# Engineering an antibody Fv against a DUF86 domain-containing protein

The target is a DUF86 domain-containing protein from a Thermoprotei archaeon, possibly a single domain of it.

Target sequence: MLKIFKDIQDALDELKAITRFSESDFLSNRTLRFSARFSVIQIVEAASDLGIAILEKDFSETAESYREVFTKLALKGVIKSETAEELEKMSSLRNMIIHRYWGVDDRKIYQRGRRICV

Starting Fv: VH: QVQLKESGPGLVAPSQSLSITCTVSGFSLTDFDINWVRQPPEKGLEWLGMIDEEGDTDYNSALKSRLSITKDNSKSQVFLKMNSLQTDDTARYYCAMTNTLRNREYWGQGTLVTVSA VL: NIMMTQSPSSLAVSAGEKVTMSCKSSQSLLFELLGKYALAWYQQKPGQSPKLLIYWASNRASGVPDRFTGSGSGTDFTLTINSVQTEDLAVYYCHQWLSEPTFGGGTKLEIK

Here is the predicted structure of the unmutated complex.
């Protein structure tokens, strides 16, 4: 089993476990907030690394953003349109965490995590 | 090819408002944040604010009451508005985009805005 | 706001010499989530826009020559140019984004 695939699954399991707490409990717990933030980054970056490898090797294509990686994977039929849409939304969360650390909105992370079904 | 280009008024009288347009090409505003930075002549850099791919904004706290950043994704344009200009607002105004996937950052040439009576 | 203090404010060296310059922040720049420092270095040549050189304190941006090295931790950071070239004439700025983004005052590098 590829290490990248395992890292994605572990991060999804963690995010799922975190969202079983109430939103109120989540927002008041620094450890839960940090774990959710890290899980989002891990999922997006690991899925993007895998997606870039597929696009380059199997389709001779590149991507310029995390969002574009997932859009192209869906266009090539590698993932379902619904999966690409969720990864694109998670890419926006990853960008918020990395680029706007001073203004991270953990409610958005919690709400996205509640919608993910594994 | 990624490009950003600022277009502004050049000369503005004190107490008036500044409007600058950043026109981008080679990427989509739905995929990247845009930051605004200014540089007074012969001085350092000051971050003004940003707009993310979803349209959310953050501003320099000292300037927040005077700043507004908006965008039009379909026109590939980002707009900076600053109210109540004073002479110490004279600066070169830049827009910039960071691509963390490619570890690159792109800046426009900047547009000089002079605030003078 | 996190204050960024650079030193020296200027220096002049001969081509081929090693240069170091300092950036100090008023509080730790540790991005705890990733165990990295939210610190970048920019180069601005005369008449040009700033150019990203180093991010996360030590990572070179795409296309940056390996003579440029970023180092440091906590509140103390250093940019090193191991063998200065004539085209390295510029002002160098440090920049943090752990909080509301701020820049240092710059270090002007001149080539004798």
């Amino acid at each position: 089993m590829l290490k990248i695939f395992k890292d994605i699954q572990d991060a999804l399991d963690e995010l799922k476990a975190i969202t079983r707490f109430s939103e109120s409990d989540f927002l008041s717990n620094r450890t839960l907030r940090f774990s959710a933030r890290f899980s989002v980054i891990q999922i997006v970056e690991a899925a993007s690394d895998l997606g870039i490898a597929i696009l380059e090797k199997d389709f001779s294509e590149t991507a310029e953003s995390y969002r574009e990686v997932f859009t192209k994977l869906a266009l090539k039929g590698v993932i379902k349109s619904e999966t690409a849409e969720e990864l694109e939304k998670m890419s926006s969360l990853r960008n918020m965490i990395i680029h706007r650390y001073w203004g991270v909105d953990d409610r958005k992370i919690y709400q996205r995590g509640r919608r993910i079904c594994v | 090819q990624v490009q950003l280009k600022e277009s502004g008024p050049g000369l503005v009288a004190p107490s008036q408002s500044l409007s600058i347009t950043c026109t981008v090409s080679g990427f989509s505003l739905t995929d990247f944040d845009i930051n605004w930075v200014r540089q007074p002549p012969e001085k350092g850099l000051e971050w003004l604010g940003m707009i993310d791919e979803e349209g959310d904004t953050d501003y320099n706290s000292a300037l927040k009451s005077r700043l507004s950043i908006t965008k039009d994704n379909s026109k590939s344009q980002v707009f900076l508005k600053m109210n109540s200009l004073q002479t110490d607002d004279t600066a070169r105004y830049y827009c910039a985009m960071t691509n963390t996937l490619r570890n690159r950052e792109y800046w426009g040439q900047g547009t000089l805005v002079t605030v003078s009576a | 706001n996190i204050m960024m203090t650079q030193s020296p404010s200027s220096l002049a060296v001969s081509a081929g010499e090693k240069v170091t310059m300092s950036c100090k922040s008023s509080q730790s720049l540790l991005f705890e989530l990733l165990g990295k420092y939210a610190l970048a270095w920019y180069q601005q040549k005369p008449g040009q826009s700033p150019k990203l050189l180093i991010y996360w304190a030590s990572n070179r941006a795409s296309g940056v020559p390996d003579r440029f090295t970023g180092s440091g931790s906590g509140t103390d950071f250093t940019l090193t140019i191991n063998s200065v070239q004539t085209e390295d004439l510029a002002v160098y700025y440090c920049h943090q984004w752990l909080s509301e983004p701020t820049f240092g005052g710059g270090t002007k590098l001149e080539i004798k």

Antibody residues carry H: for the heavy chain or L: for the light chain, while target residues have no prefix. Numbering is sequential along each chain.

The site spans several helices and loops. Acidic residues in CDR-H2 face R100 and K108, CDR-H1 meets S65 and R67, and CDR-H3 reaches Y66, R94 and H99. The light chain covers a largely hydrophobic surface that includes F34, F38, I41, Y101 and W102.

All structures and binding effects here are computed estimates, untested by experiment. Each design is built from and compared with the reference, the best sequence so far, which is initially the starting Fv.

## Design 1

Together, L:W97M and L:S99L in CDR-L3 are predicted to leave binding about the same. Methionine cannot donate the hydrogen bond that tryptophan makes to the I98 backbone, but it rests against H99, which may compensate. Position L:99 only grazes W102 with either side chain. Neither substitution is kept.

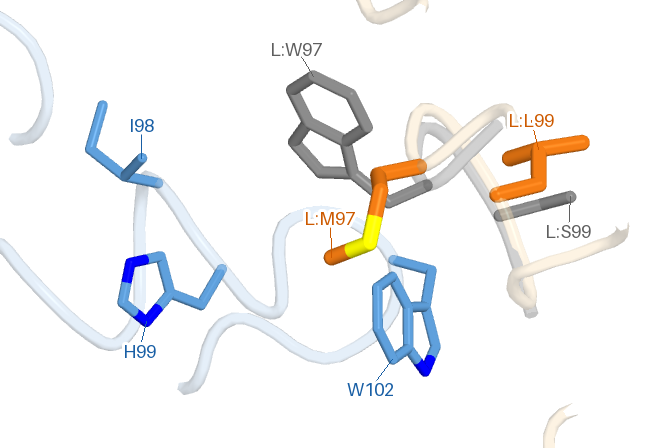
L:W97M and L:S99L near I98, H99 and W102, with old side chains in gray, new ones in orange and target residues in blue. Throughout, dashed lines are the polar contacts of just the one model drawn; the text counts only contacts that most of the models share.

## Design 2

H:D33E in CDR-H1 is expected to neither help nor hurt. The longer acid trades a hydrogen bond to H99 for simple contact with it, and H:E53 loses contact with S92. The reference stands.

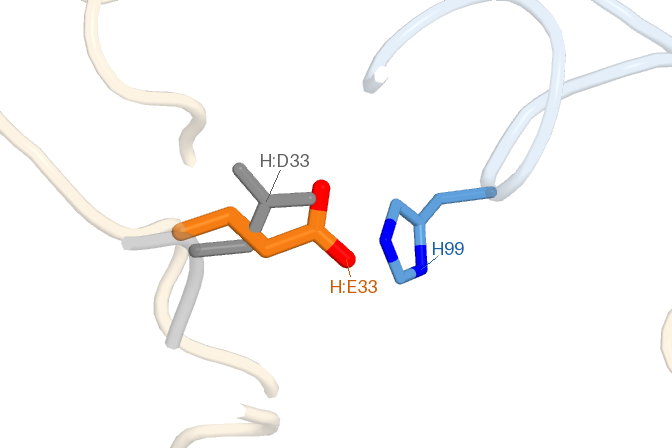
H:D33E beside target H99.

## Design 3

L:L34K in CDR-L1 is predicted to stabilize the complex. Leucine lies against F38 and I41, whereas lysine forms a salt bridge with E45 and touches I98. Nearby L:F31 also gains contact with I98.

Lysine combines a hydrocarbon stem with a charged tip, which suits a hydrophobic surface bordered by an acid. These gains appear to outweigh both the lost leucine contacts and the closeness of positively charged R94. This design becomes the reference.

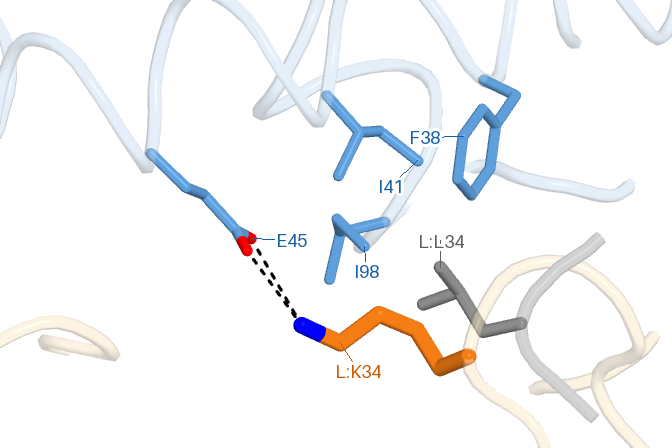
L:L34K among target F38, I41, E45 and I98.

## Design 4

With L:W56N in CDR-L2, predicted binding is essentially unchanged. Tryptophan only brushes I98, and asparagine has no lasting contact, so the large ring probably contributes little. A hydrogen bond from H:E53 to S92 also disappears. The reference retains tryptophan.

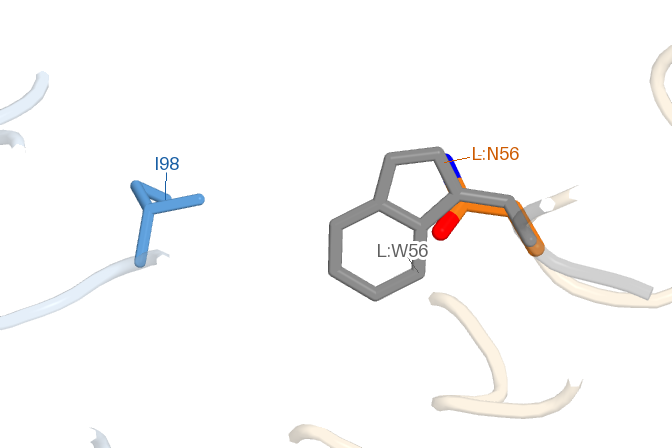
L:W56N with target I98.

## Design 5

Combining H:D33N in CDR-H1 with L:E100A in CDR-L3 is expected to make little difference. In the current reference these positions have only marginal contact with H99 and W102, respectively, and removing their charges leaves that as it is. H:E53 shifts its contact from S92 toward N95. The pair is set aside.

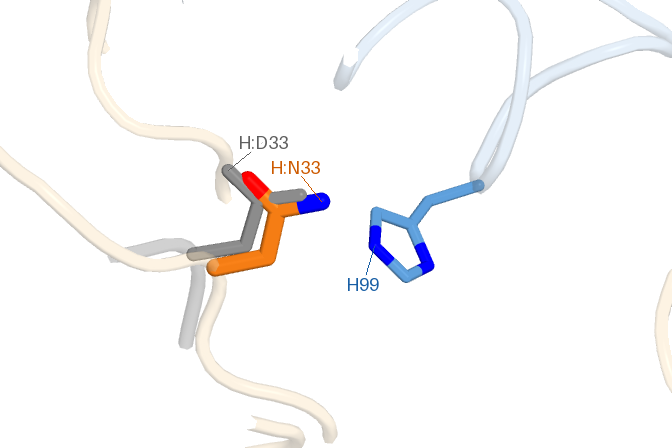
H:D33N beside target H99.

## Design 6

A design carrying H:F32H in CDR-H1 and L:E100P in CDR-L3 is predicted to bind more tightly. Histidine sits against S65 as phenylalanine does, while proline settles against W102, which glutamate scarcely reaches. Elsewhere, H:L101 gains contact with A63 and H:E53 loses its hydrogen bond to S92.

Proline rings often pair well with aromatic side chains and can stiffen a loop. That is a plausible explanation, but neither substitution is tested alone, so the credit cannot be divided. Both enter the reference.

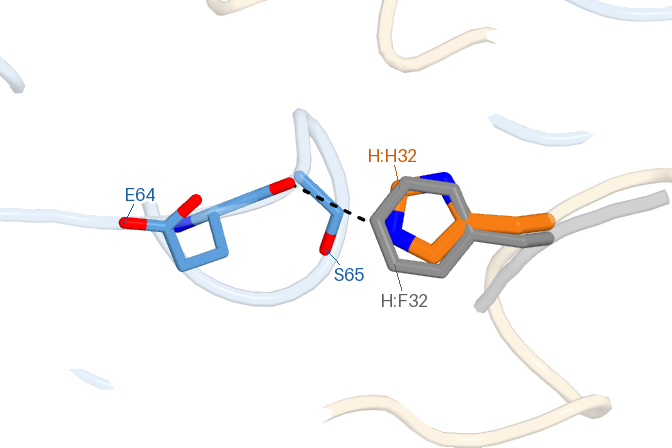
H:F32H near target E64 and S65.

## Design 7

H:D58F in CDR-H2 is predicted to be neutral for binding. Aspartate forms a salt bridge with R100 and a hydrogen bond with W102. Phenylalanine instead lies against both, and the L:S99 backbone gains a hydrogen bond to W102. The polar and aromatic arrangements seem to be of similar value, and aspartate stays.

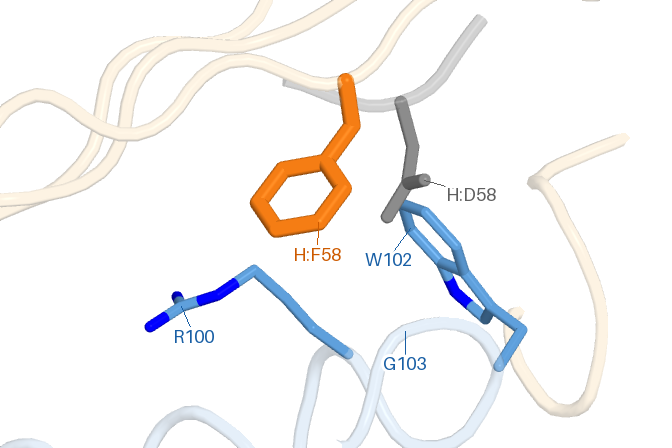
H:D58F with target R100, W102 and G103.

## Design 8

H:T30R in CDR-H1 and H:T100V in CDR-H3 leave the predicted stability of the complex about level. Position H:30 remains at the fringe of R67. Valine lacks the hydroxyl that bonds threonine to R94, but it keeps contact with H99 and adds Y66, perhaps an even exchange. Contacts also shift elsewhere, with L:W56 meeting I98 and L:L33 leaving Y101. Neither substitution is carried forward.

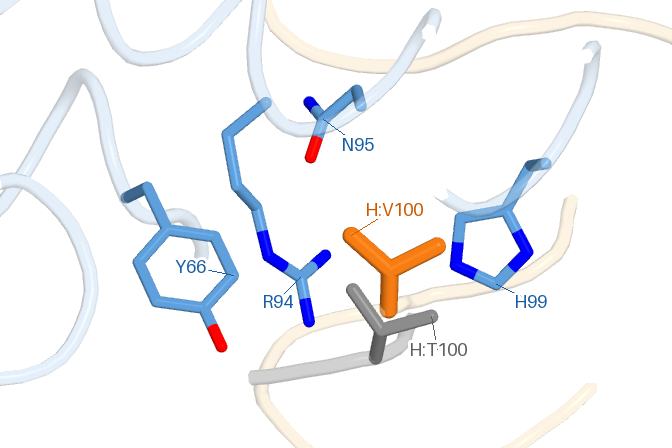
H:T100V among target Y66, R94, N95 and H99.

## Design 9

L:L33P in CDR-L1 is predicted to neither improve nor impair binding. Leucine touches F34, R37, F38, I41 and Y101, of which proline retains only Y101. New contacts elsewhere, including L:F31 with I41 and L:W56 with I98, may offset the loss, though they do not fully explain the tolerance. The reference keeps leucine.

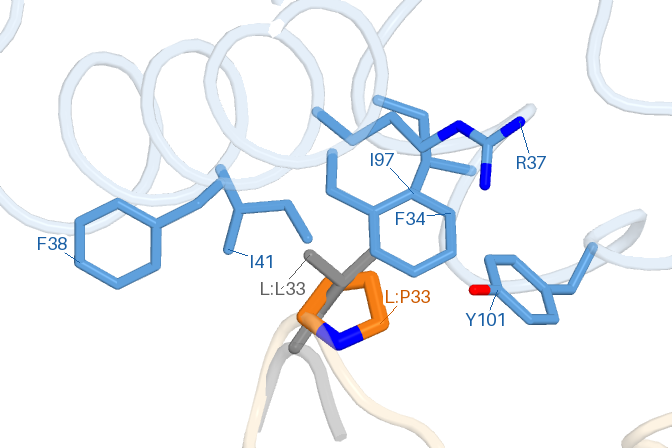
L:L33P with target F34, R37, F38, I41, I97 and Y101.

## Design 10

With H:E53Q in CDR-H2 and L:P100I in CDR-L3, the Fv is expected to bind about as tightly as the reference. Glutamine preserves the hydrogen bond to N95 but leaves S92. Neighboring H:E54 bonds to S92 and gives up its salt bridges to K108 and R112. Isoleucine maintains contact with W102, suggesting that nonpolar bulk at L:100 may serve as well as the proline ring. The pair is not adopted.

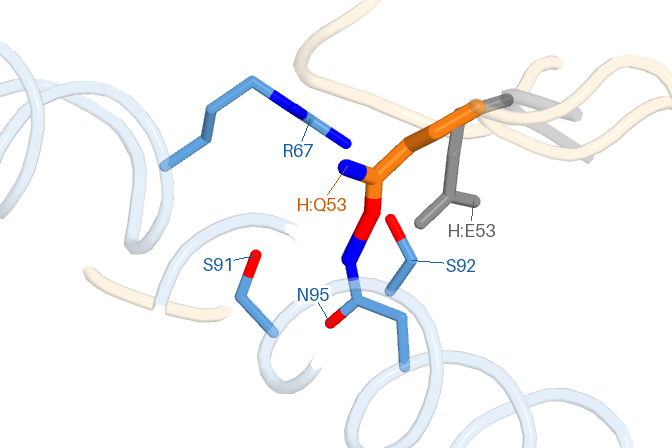
H:E53Q near target R67, S91, S92 and N95.

## Design 11

H:E54G in CDR-H2 together with L:L33V in CDR-L1 has no appreciable predicted effect. Glycine forfeits the salt bridges to K108 and R112, while valine holds F34, R37 and I41 but loses F38 and Y101. Surface salt bridges often yield little net energy because water competes for the charges. L:K34 also no longer lies close to the like charge of R94, which may compensate. The reference is unchanged.

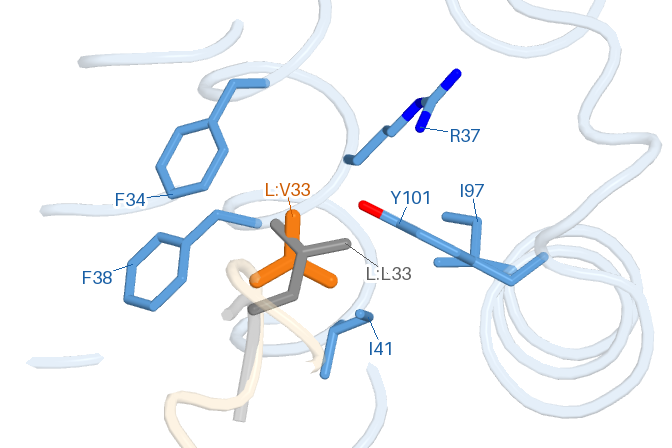
L:L33V with target F34, R37, F38, I41, I97 and Y101.

## Design 12

H:T98K and H:N103W, both in CDR-H3, are predicted to improve binding. Their own contacts do not explain this: H:98 only skims H99 before and after, and H:103 has no persistent partner on the target.

The effect may be indirect, through the shape of the loop. H:T100 gains a hydrogen bond to H99, H:E53 fits more closely against N95, and L:K34 is no longer close to R94, although H:L101 and H:R102 lose some contact with A63 and E64. Neither substitution can be credited separately, and both join the reference.

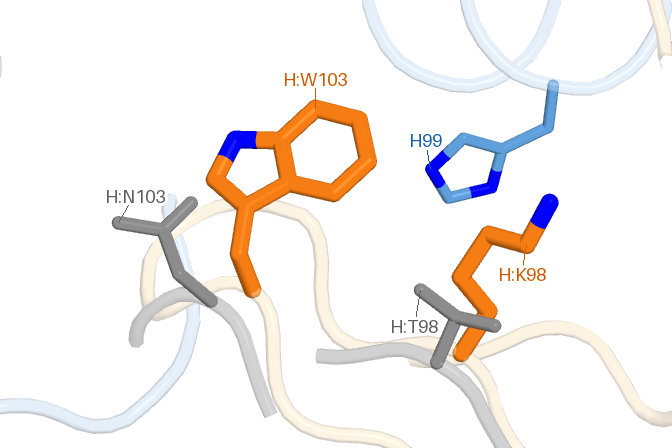
H:T98K and H:N103W with target H99.

## Design 13

H:T100D in CDR-H3 is expected to leave binding much as it is. Aspartate replaces the hydrogen bond to R94 with a salt bridge, keeps the bond to H99 and touches Y66. The cost of stripping water from a carboxylate may cancel these gains, as may lost contacts elsewhere, such as H:L101 with E64 and L:F31 with I97. Threonine remains.

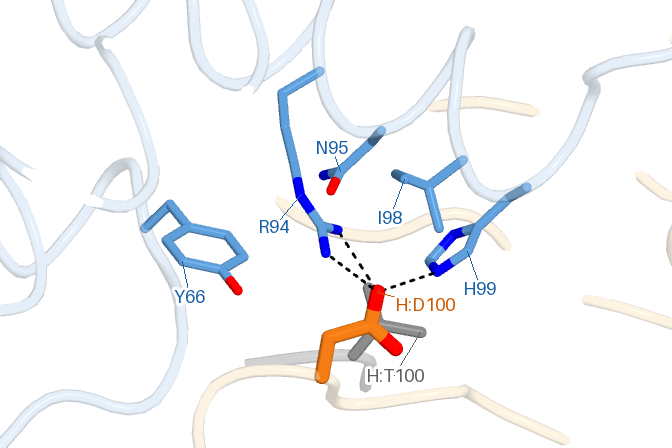
H:T100D among target Y66, R94, N95, I98 and H99.

## Design 14

H:T57S in CDR-H2 and L:L98V in CDR-L3 are predicted to neither stabilize nor destabilize the complex. Position H:57 hardly reaches R100 with either residue, and the shorter valine makes only glancing contact with Y101 and W102, where leucine rests against Y101. That contact appears dispensable here. Neither substitution is retained.

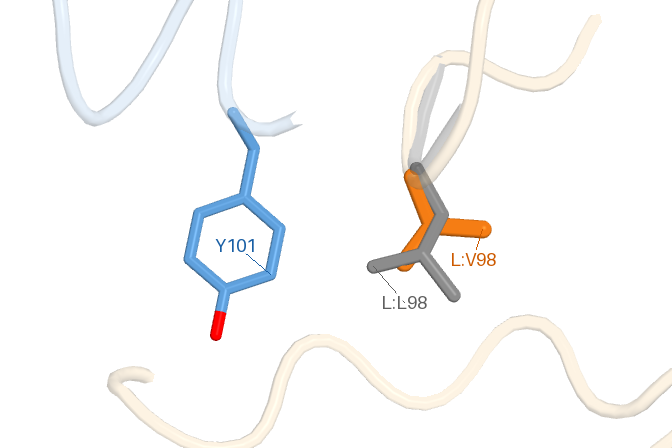
L:L98V beside target Y101.

## The resulting Fv

The best sequence overall is design 12: VH: QVQLKESGPGLVAPSQSLSITCTVSGFSLTDHDINWVRQPPEKGLEWLGMIDEEGDTDYNSALKSRLSITKDNSKSQVFLKMNSLQTDDTARYYCAMKNTLRWREYWGQGTLVTVSA VL: NIMMTQSPSSLAVSAGEKVTMSCKSSQSLLFELKGKYALAWYQQKPGQSPKLLIYWASNRASGVPDRFTGSGSGTDFTLTINSVQTEDLAVYYCHQWLSPPTFGGGTKLEIK

It carries L:L34K, H:F32H, L:E100P, H:T98K and H:N103W, and is predicted to bind far more tightly than the starting Fv.

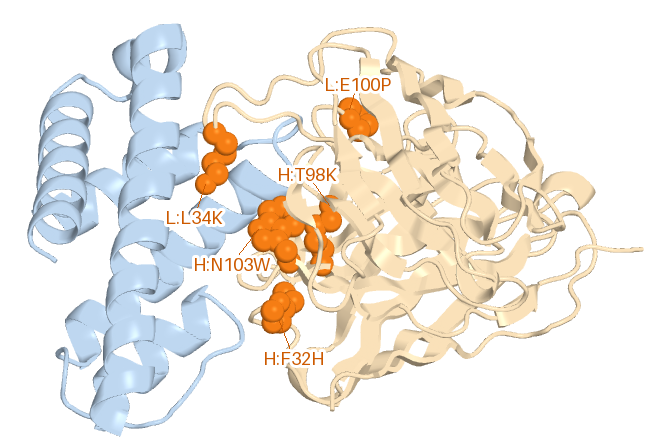
The whole final complex, with the target in pale blue, the Fv in pale orange and side chains that differ from the start as orange spheres.

## What this target wants from a binder

The predictions favor lysine at L:34, within reach of E45 and I98, the only gain traced to a single substitution. They also favor proline at L:100 against W102 in combination with histidine at H:32, and isoleucine appears to be an acceptable alternative to that proline. H:K98 and H:W103 are favored as a pair despite little direct contact.

The rest of the modeled interface combines nonpolar and charged regions. H:L101 lies against I52 and Y66, L:F31 against I97, I98 and Y101, and H:W47 and L:P101 against W102. Acids at H:31, H:52, H:56 and L:32 meet R67, R100, K108 and R30, respectively. These positions are never varied, so their preferences are inferred from contacts alone. There is more evident freedom at H:58, H:100 and L:33, which accept quite different side chains.

No design is predicted to bind clearly more weakly than its reference, so what to avoid is mainly unproductive change. The predictions give no advantage to swapping a polar contact for a nonpolar one at H:58, shortening L:L33, or adding a salt bridge at H:100, where threonine already bonds to R94.